Mutating an antibody Fv against a PRC-barrel protein

Let us begin with an arginine. It sits on a strand of our target, a PRC-barrel domain-containing protein from Ermolyevavirinae, and its positive charge stands out in a site rich in acidic side chains. Facing that site is an antibody Fv.

The target sequence: MNKFKCVASSIRPDRNGNAFTLESIKKFENLEKPILVNYDQSRVVGRVTDAEVVDGKLIVSGELVVDITDLFVAPSFRSIDAYVEPDSDTLVHTNIEVMSYGLTTSHSDYEATPVEFLKED

The starting antibody: VH: QVQLVQSGAEVKKPGSSVKVSCKASGYIFINYGISWVRQAPGQGLEYLGYIQADDGKTNYNEKFKGRVTITADKSTSTAYMELSSLRSEDTAVYYCARLQVVNDRLYNMDVWGQGTMVTVSS VL: DVVMTQSPLSLPVTLGQPASISCRSSQSLVNKRGLTMLNWFQQRPGQSPRRLIYKASSRVSGVPDRFSGSGSGTDFTLKISRVEAEDVGVYYCMQLLQLQITFGQGTKLEIK

Predicted starting complex, target first:
């Protein structure tokens, strides 16, 4: 198992026109969730063991069975409520249900960083 | 990059069924829905229905109720549309399009598949 | 169901000249939050539809600024300030107010 840390998401509108309110993104805090390969929801390749929102960024750490660089950990959620920003097509999610994370090359969040593997703990 | 790739063209006989696939890539499939829209030759766009990928909840156009079934496979990030009891007037290009659903509110239709020609003839 | 009616259904235009397409809905498309749930799509020959305008007047990123949308309530207009050869295709309005999504009949834009 390879320990990692990264920025998974943020309150900044993403490339798909989605954003979280601070209240909604904080729903990821203190939850341990599986990390799934890409779009295959049955394939677990790690876990997020710690999640914290700092300065509007969702910072996650945990363990992965792979050590491949240039990958992202992206949150998976169901939106319960949202509004559309007046001057864009951005959908701002105000209430969500946290589901899991995905390991992906296709990050949508502008603040997301690639997984950084930690050598020592 | 967000992409929807559909299965290839089909030729079918009246009374049979067709199942068109729509494979999603470049985004988290279960965060969105997939809608289906068709277009008969030389005609306009016609909505068939949608599916929310996370729980399989569907909504269908009443015109097609009982003939259309929309499903999704989360493990392959693929949606399917099956149309049964085919008639010649079902000859059309069938499109999938990504849809955002929040409760009962619909947003977008921002990404479309390339279309699948279904021809119904004897 | 919300009925969407476009006019004209065929629109021959000289290159470089403006074009205007009307869309009328059978009921107001303004939702409870005050948003107008009206999109415009372009379908070039042999291609999938492409979204141009959302919320009646907001242009999708990457769509040329010669395209604009206006209107509210039940009466909407898509305008092209200067038609280019690449604008040939069929244009559709679509409502998202109700789950039963409906489209206008389409307006075929051609270069004369």
């Amino acid at each position: 198992m390879n320990k990692f840390k990264c920025v998974a998401s943020s309150i900044r509108p993403d490339r798909n026109g989605n954003a979280f309110t601070l209240e909604s993104i904080k729903k990821f805090e203190n939850l341990e969730k599986p990390i799934l390969v890409n779009y295959d929801q049955s394939r677990v390749v790690g876990r997020v063991t710690d999640a914290e929102v700092v300065d509007g960024k969702l910072i996650v750490s945990g363990e992965l069975v792979v050590d491949i660089t240039d990958l992202f950990v992206a949150p998976s959620f169901r939106s319960i409520d949202a509004y559309v920003e007046p001057d864009s097509d951005t959908l701002v999610h105000t209430n969500i249900e946290v589901m899991s994370y995905g390991l992906t090359t296709s990050h949508s969040d502008y603040e997301a960083t690639p997984v950084e593997f930690l050598k020592e703990d | 990059q967000v992409q929807l790739v559909q299965s290839g063209a089909e030729v079918k006989k009246p009374g049979s069924s067709v199942k068109v696939s729509c494979k999603a890539s470049g985004y988290i499939f279960i965060n969105y829905g997939i809608s289906w829209v068709r277009q008969a030759p030389g005609q306009g766009l016609e909505y068939l229905g949608y599916i929310q990928a996370d729980d399989g909840k569907t909504n269908y156009n009443e015109k097609f109720k009982g003939r259309v079934t929309i499903t999704a496979d989360k493990s392959t990030s693929t949606a399917y549309m099956e149309l049964s009891s085919l008639r010649s007037e079902d000859t059309a290009v069938y499109y999938c399009a990504r849809l955002q659903v929040v409760n009962d509110r619909l947003y977008n239709m921002d990404v479309w598949g390339q279309g699948t020609m279904v021809t119904v003839s004897s | 169901d919300v009925v969407m009616t476009q006019s004209p259904l065929s629109l021959p235009v000289t290159l470089g000249q403006p074009a205007s397409i009307s869309c009328r809905s059978s009921q107001s498309l303004v939702n409870k939050r005050g948003l107008t749930m009206l999109n415009w799509f372009q379908q070039r020959p042999g291609q999938s539809p492409r979204r141009l305008i959302y919320k009646a007047s907001s242009r999708v990123s990457g769509v040329p600024d010669r395209f604009s949308g206006s209107g509210s309530g039940t009466d909407f207009t898509l305008k092209i300030s200067r038609v280019e050869a690449e604008d040939v295709g069929v244009y559709y309005c679509m409502q998202l107010l109700q789950l039963q999504i409906t489209f206008g009949q389409g307006t075929k834009l051609e270069i004369k």

Every structure and every change in binding here is computed by a model, and none is measured. Antibody residues carry HC or LC for the heavy or light chain, and unprefixed residues, like our arginine, Arg78, belong to the target. Numbering runs sequentially along each chain and follows no antibody scheme. Each round mutates the running best, initially the starting antibody.

1. We start with HC R98N, in CDR-H3, which is classed as affinity-reducing in the prediction. HC Arg98 hydrogen-bonds to Asn16, and with asparagine in its place the model cannot settle on a binding pose. Asparagine also forms hydrogen bonds, but it may be too short to make this one. We keep the arginine.

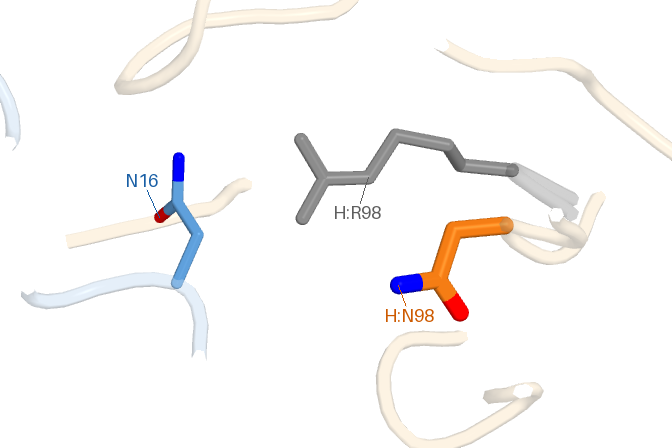
HC R98N beside Asn16, with the old side chain in gray, the new one in orange and the target in blue. In every panel, a dashed line is a polar contact in that particular model; the text counts only contacts that most of the models share.

2. After HC Y107W, also in CDR-H3, the modelled interface is plausibly far less stable. HC Tyr107 rests against Val84 and Leu91, whereas the tryptophan variant cannot be placed reliably. Those hydrophobic side chains suit an aromatic ring, but perhaps leave no room for a fused double ring. Tyrosine stays.

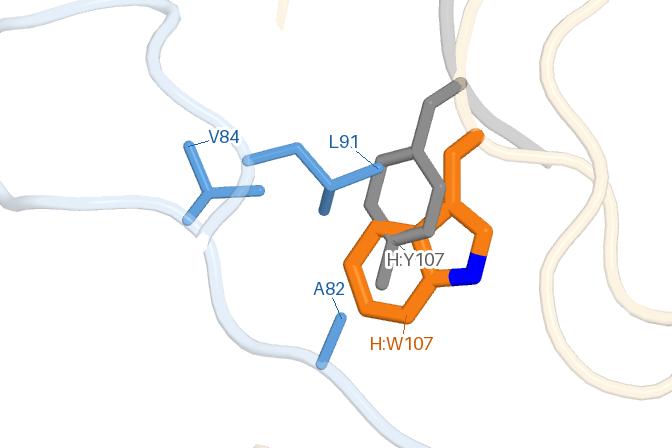
HC Y107W with Ala82, Val84 and Leu91.

3. With HC N31L in CDR-H1 and HC R98Y together, the antibody is expected to bind much less tightly. HC Asn31 touches Phe77 and hydrogen-bonds to its backbone, a bond that leucine's side chain cannot make. The arginine that reaches Asn16 goes too, and no trustworthy pose emerges. Either change could be responsible, and we keep neither.

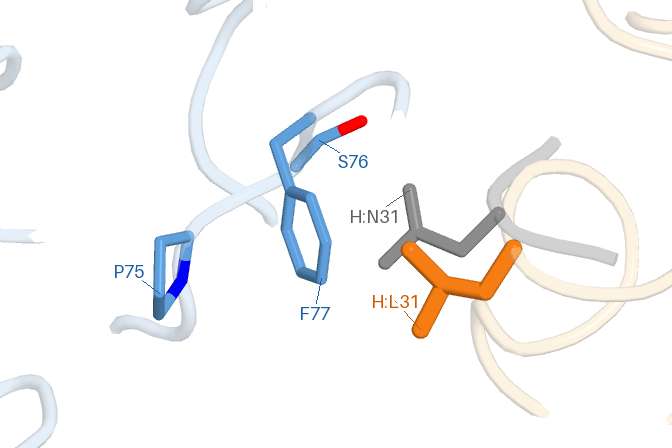
HC N31L near Pro75, Ser76 and Phe77, with the variant laid onto the earlier design's pose.

4. If we make HC V102I, in CDR-H3, the running best is predicted to be roughly matched as a binder. Valine lies against Ser79, Asp81 and Ala82, and isoleucine, one carbon larger, also reaches Ile80 and Leu91. There seems to be room here, but notice that touching more residues need not bring a gain. We stay with valine.

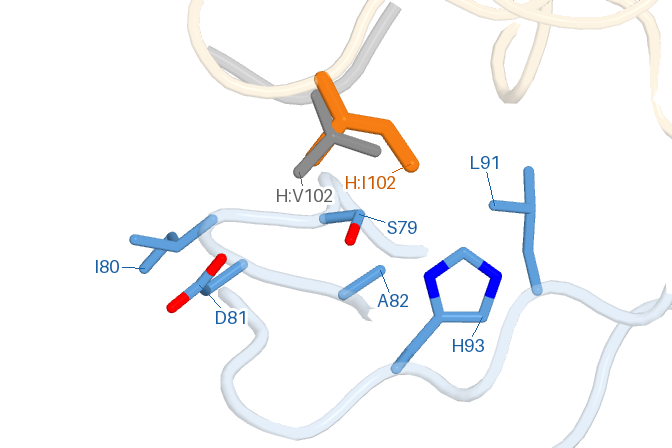
HC V102I among Ser79, Ile80, Asp81, Ala82, Leu91 and His93.

5. Relative to the running best, HC N108G makes the predicted interaction weaker. This CDR-H3 asparagine has no consistent contact with the target, yet the glycine variant's pose is uncertain. The contacts do not explain this, though glycine's flexibility might loosen the loop beside HC Tyr107. We set the mutation aside.

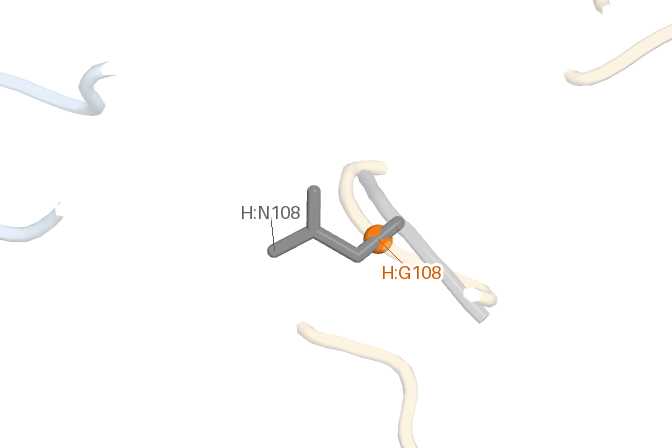
HC N108G, with no target residue near enough to be drawn.

6. The computed binding verdict on LC L35Q, in CDR-L1, is an improvement. Leucine simply leans on Val84, while glutamine hydrogen-bonds to that residue's backbone. Even a hydrophobic residue has polar main-chain groups, and a flexible amide seems a good partner for them here. Nearby, LC Arg33 picks up a contact with Tyr83. This becomes our running best.

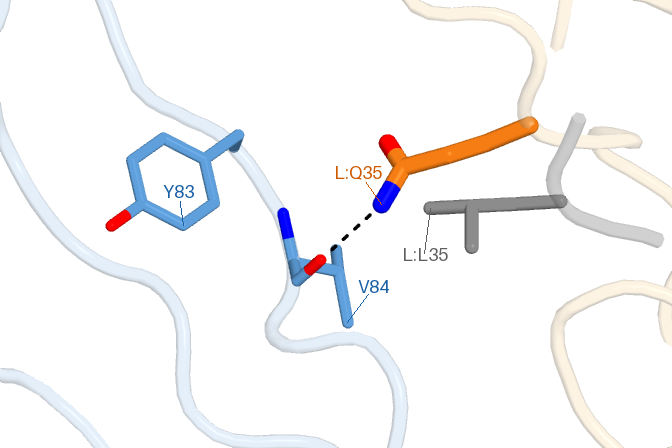
LC L35Q beside Tyr83 and Val84.

7. Next is HC N103W, in CDR-H3, predicted to be strongly affinity-reducing. The asparagine only grazes Ser79 and Ile80, and tryptophan finds no lasting contact at all. So small a loss hardly explains so large a drop, but the bulky ring may disturb how the loop meets the target. We keep asparagine.

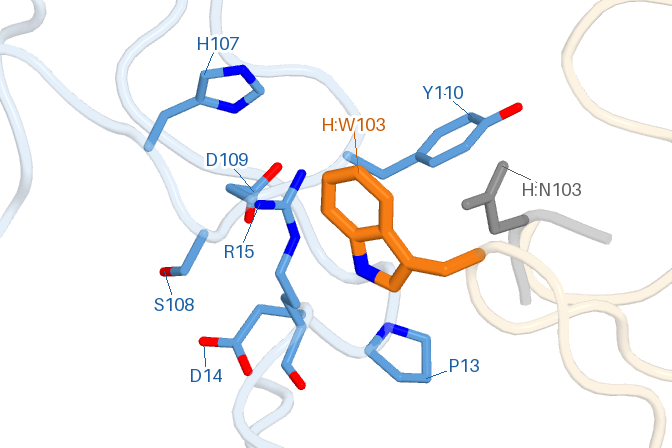
HC N103W with Pro13 to Arg15 and His107 to Tyr110, the old binder laid onto the new pose.

8. After LC Q35Y, the predicted interface is plausibly less stable. Tyrosine hydrogen-bonds to the Val84 backbone just as glutamine does, so the presence of that bond cannot explain the difference. Perhaps a rigid ring is harder to accommodate than a slender, flexible chain. Glutamine stays.

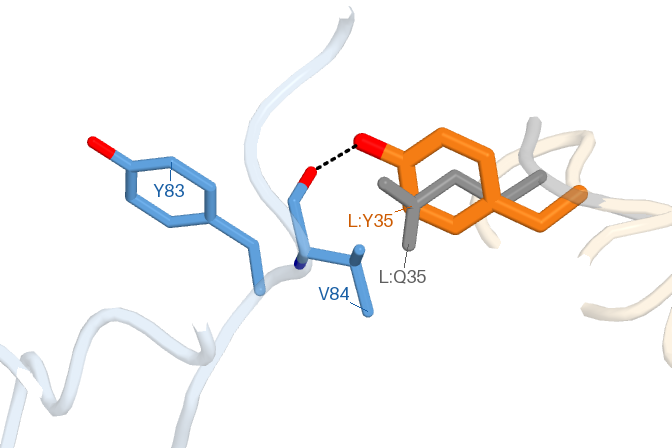
LC Q35Y beside Tyr83 and Val84.

9. With LC Y54F, a framework mutation, the antibody is expected to bind about as tightly. Removing the hydroxyl removes hydrogen bonds to the backbone of Ser88 and Asp89, but the ring still lies against both. That suggests the ring does most of the work, possibly because water can satisfy this loop's backbone equally well. We carry on with tyrosine.

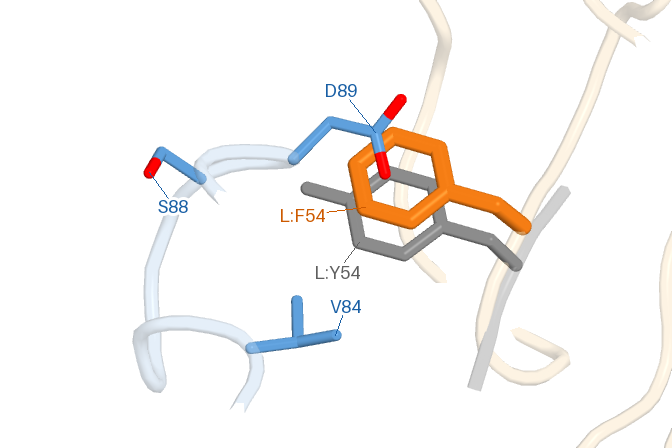
LC Y54F with Val84, Ser88 and Asp89.

10. If HC I28F and HC D54G go in together, the running best is predicted to remain the better binder. In CDR-H1, phenylalanine trades isoleucine's contact with Tyr39 for Ala74, Pro75 and Gly102. In CDR-H2, glycine gives up aspartate's salt bridge to Arg78. The neighbours change too: HC Ile30 leaves Tyr39, and HC Asp55 loses both its packing and its salt bridge with Arg78. Releasing that arginine may be the cost, but we cannot separate the mutations, and both are dropped.

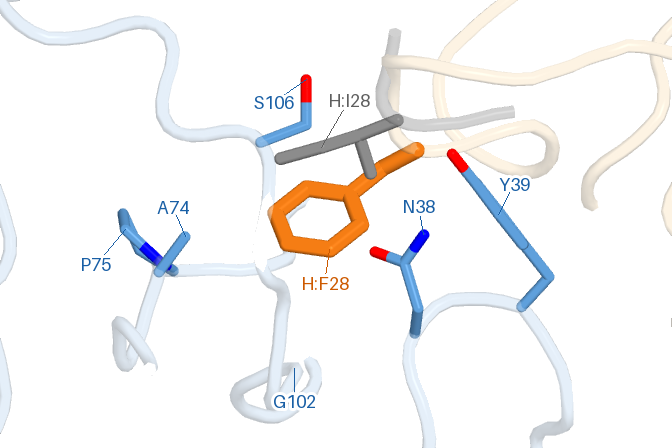
HC I28F with Asn38, Tyr39, Ala74, Pro75, Gly102 and Ser106.

11. Relative to the running best, HC D54M with HC D104G makes the modelled interaction stronger. Methionine replaces the salt bridge to Arg78 with packing against Phe77, Arg78 and Met99. Remember that arginine has a hydrocarbon stem, which can form a nonpolar surface with such neighbours. HC position 104, in CDR-H3, makes no regular target contact before or after. The contacts point toward methionine, but this round alone cannot assign credit. Both mutations enter the running best.

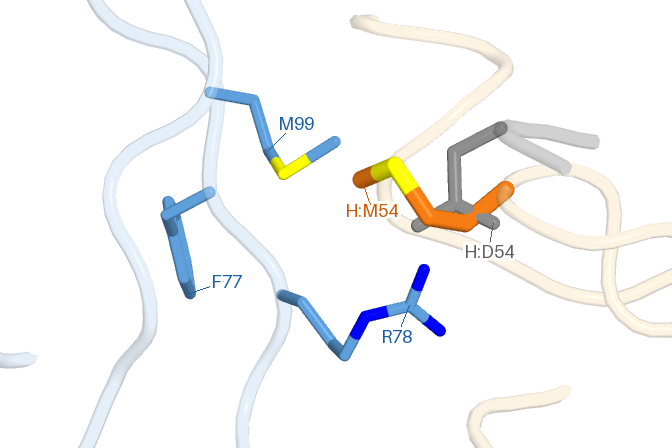
HC D54M with Phe77, Arg78 and Met99.

12. For HC I30F with LC Q35V, the verdict is that predicted binding worsens. In CDR-H1, phenylalanine touches Tyr39 and Ser76, as isoleucine already does. Valine, with no polar side-chain group, loses the bond to the Val84 backbone. Elsewhere, LC Arg33 swaps Tyr83 for a salt bridge with Asp81, and LC Tyr54 gains a bond to the Ser88 backbone, while HC Asn31 loses its packing with Phe77 and LC Lys55 its bond to the Pro86 backbone. Losing glutamine is a plausible cause, though not an isolated one. We take neither mutation.

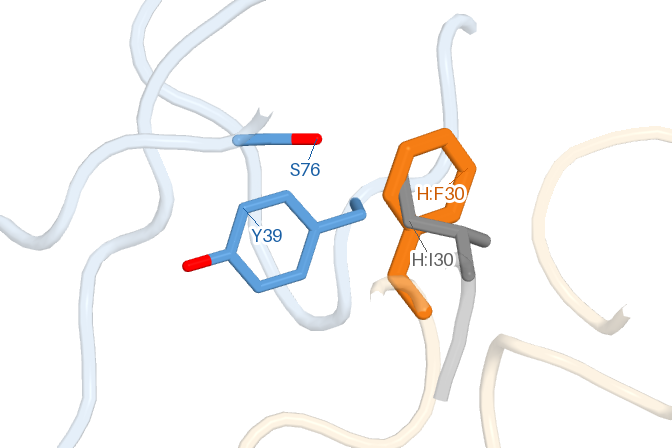
HC I30F beside Tyr39 and Ser76.

13. The reversion HC M54D is classed by the model as affinity-reducing. The salt bridge to Arg78 returns, and the packing across Phe77, Arg78 and Met99 disappears. Because HC Gly104 stays in place, this comparison isolates the methionine, whose broad nonpolar contact appears to be worth more than a charge pair here. We retain it.

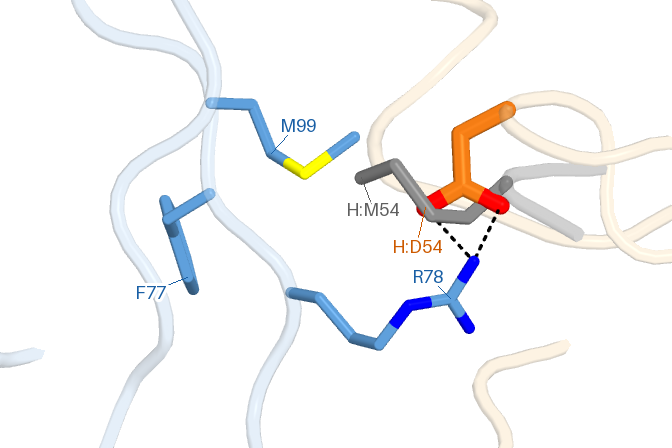
HC M54D with Phe77, Arg78 and Met99.

14. After HC N31Q, the computed interface is plausibly more stable. Glutamine preserves asparagine's contact with Phe77 and the hydrogen bond to its backbone, and it also reaches Ser76. HC Tyr32 gains packing against Asn16, although HC Ile30 no longer touches Ser76 and HC Asp55 keeps only its salt bridge to Arg78. The extra methylene seems to add reach while preserving the amide chemistry. This is the new running best.

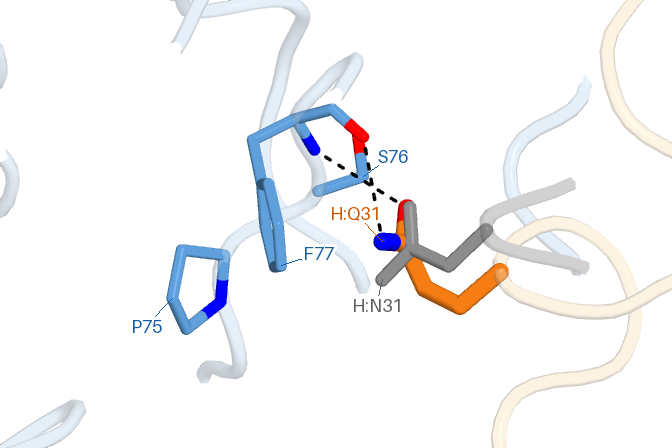
HC N31Q with Pro75, Ser76 and Phe77.

15. With HC D55W, in CDR-H2, we expect the antibody to bind far less tightly. This aspartate supplies the remaining salt bridge to Arg78, and with tryptophan the model finds no convincing way to dock. Lost charge, added bulk or both may be responsible. A hydrophobic replacement at one position is evidently no guide to the next, and aspartate stays.

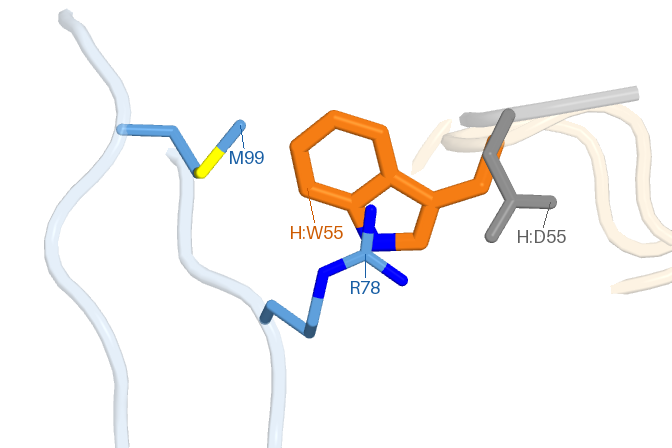
HC D55W near Arg78 and Met99, with the variant laid onto the earlier design's pose.

16. If HC Y27D goes ahead, in CDR-H1, the running best is predicted to be the better binder by far. Tyrosine only brushes Asn16 and Ser106, while aspartate makes a hydrogen bond to Asn16. LC Arg33 also gains a salt bridge with Asp81, and LC Lys55 loses its bond to the Ser88 backbone. These contacts do not account for the drop. One possibility is that the aromatic ring supports the shape of its own loop. We keep tyrosine.

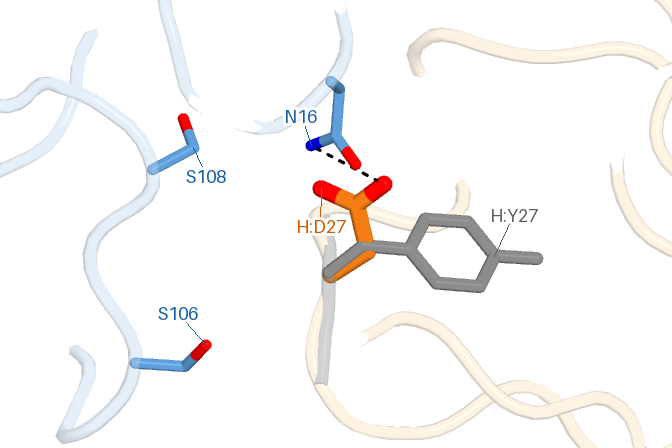
HC Y27D with Asn16, Ser106 and Ser108.

So our best design overall is the one from round 14. It carries HC N31Q, HC D54M, HC D104G and LC L35Q, and it is predicted to bind far better than the starting antibody.

The final sequence: VH: QVQLVQSGAEVKKPGSSVKVSCKASGYIFIQYGISWVRQAPGQGLEYLGYIQAMDGKTNYNEKFKGRVTITADKSTSTAYMELSSLRSEDTAVYYCARLQVVNGRLYNMDVWGQGTMVTVSS VL: DVVMTQSPLSLPVTLGQPASISCRSSQSLVNKRGQTMLNWFQQRPGQSPRRLIYKASSRVSGVPDRFSGSGSGTDFTLKISRVEAEDVGVYYCMQLLQLQITFGQGTKLEIK

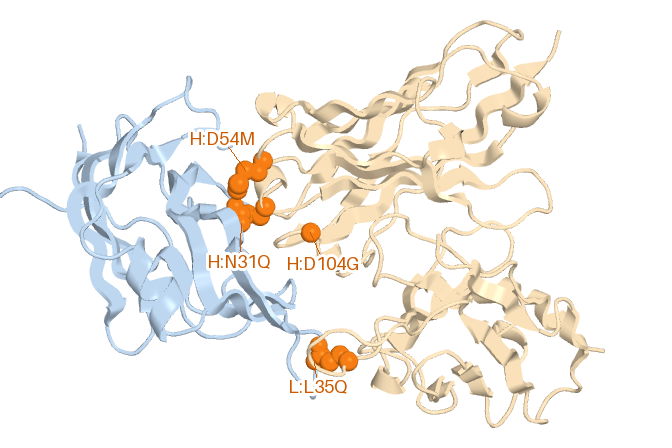
The whole final complex, with the target in pale blue, the binder in pale orange and the side chains that differ from the start as orange spheres.

What, then, does this target want? Around Arg78, the predictions favor a division of labour: a flexible, nonpolar HC Met54 lying across Phe77, Arg78 and Met99, and an acidic HC Asp55 pairing with the charge. Where the strands offer backbone, they favor long amides, HC Gln31 at Phe77 and LC Gln35 at Val84. In CDR-H3 they favor the long HC Arg98 for Asn16, HC Tyr107 against Val84 and Leu91, and either valine or isoleucine at HC position 102. At LC position 54, a ring with or without its hydroxyl serves against Ser88 and Asp89.

The modelled interface also includes contacts that no mutation tests directly. HC Arg105 and LC Arg51 pair with Asp81 and Asp89 respectively, HC Tyr32 and HC Gln100 hydrogen-bond to Asn18, and LC Lys55 bonds to the backbone of Glu85, Pro86 and Ser88.

The predictions argue against tryptophan at HC positions 55, 103 and 107, against shortening HC Arg98 to asparagine, and against tyrosine at LC position 35. They also favor keeping HC Tyr27 and HC Asn108, which have little or no contact with the target but may hold the binding loops in shape.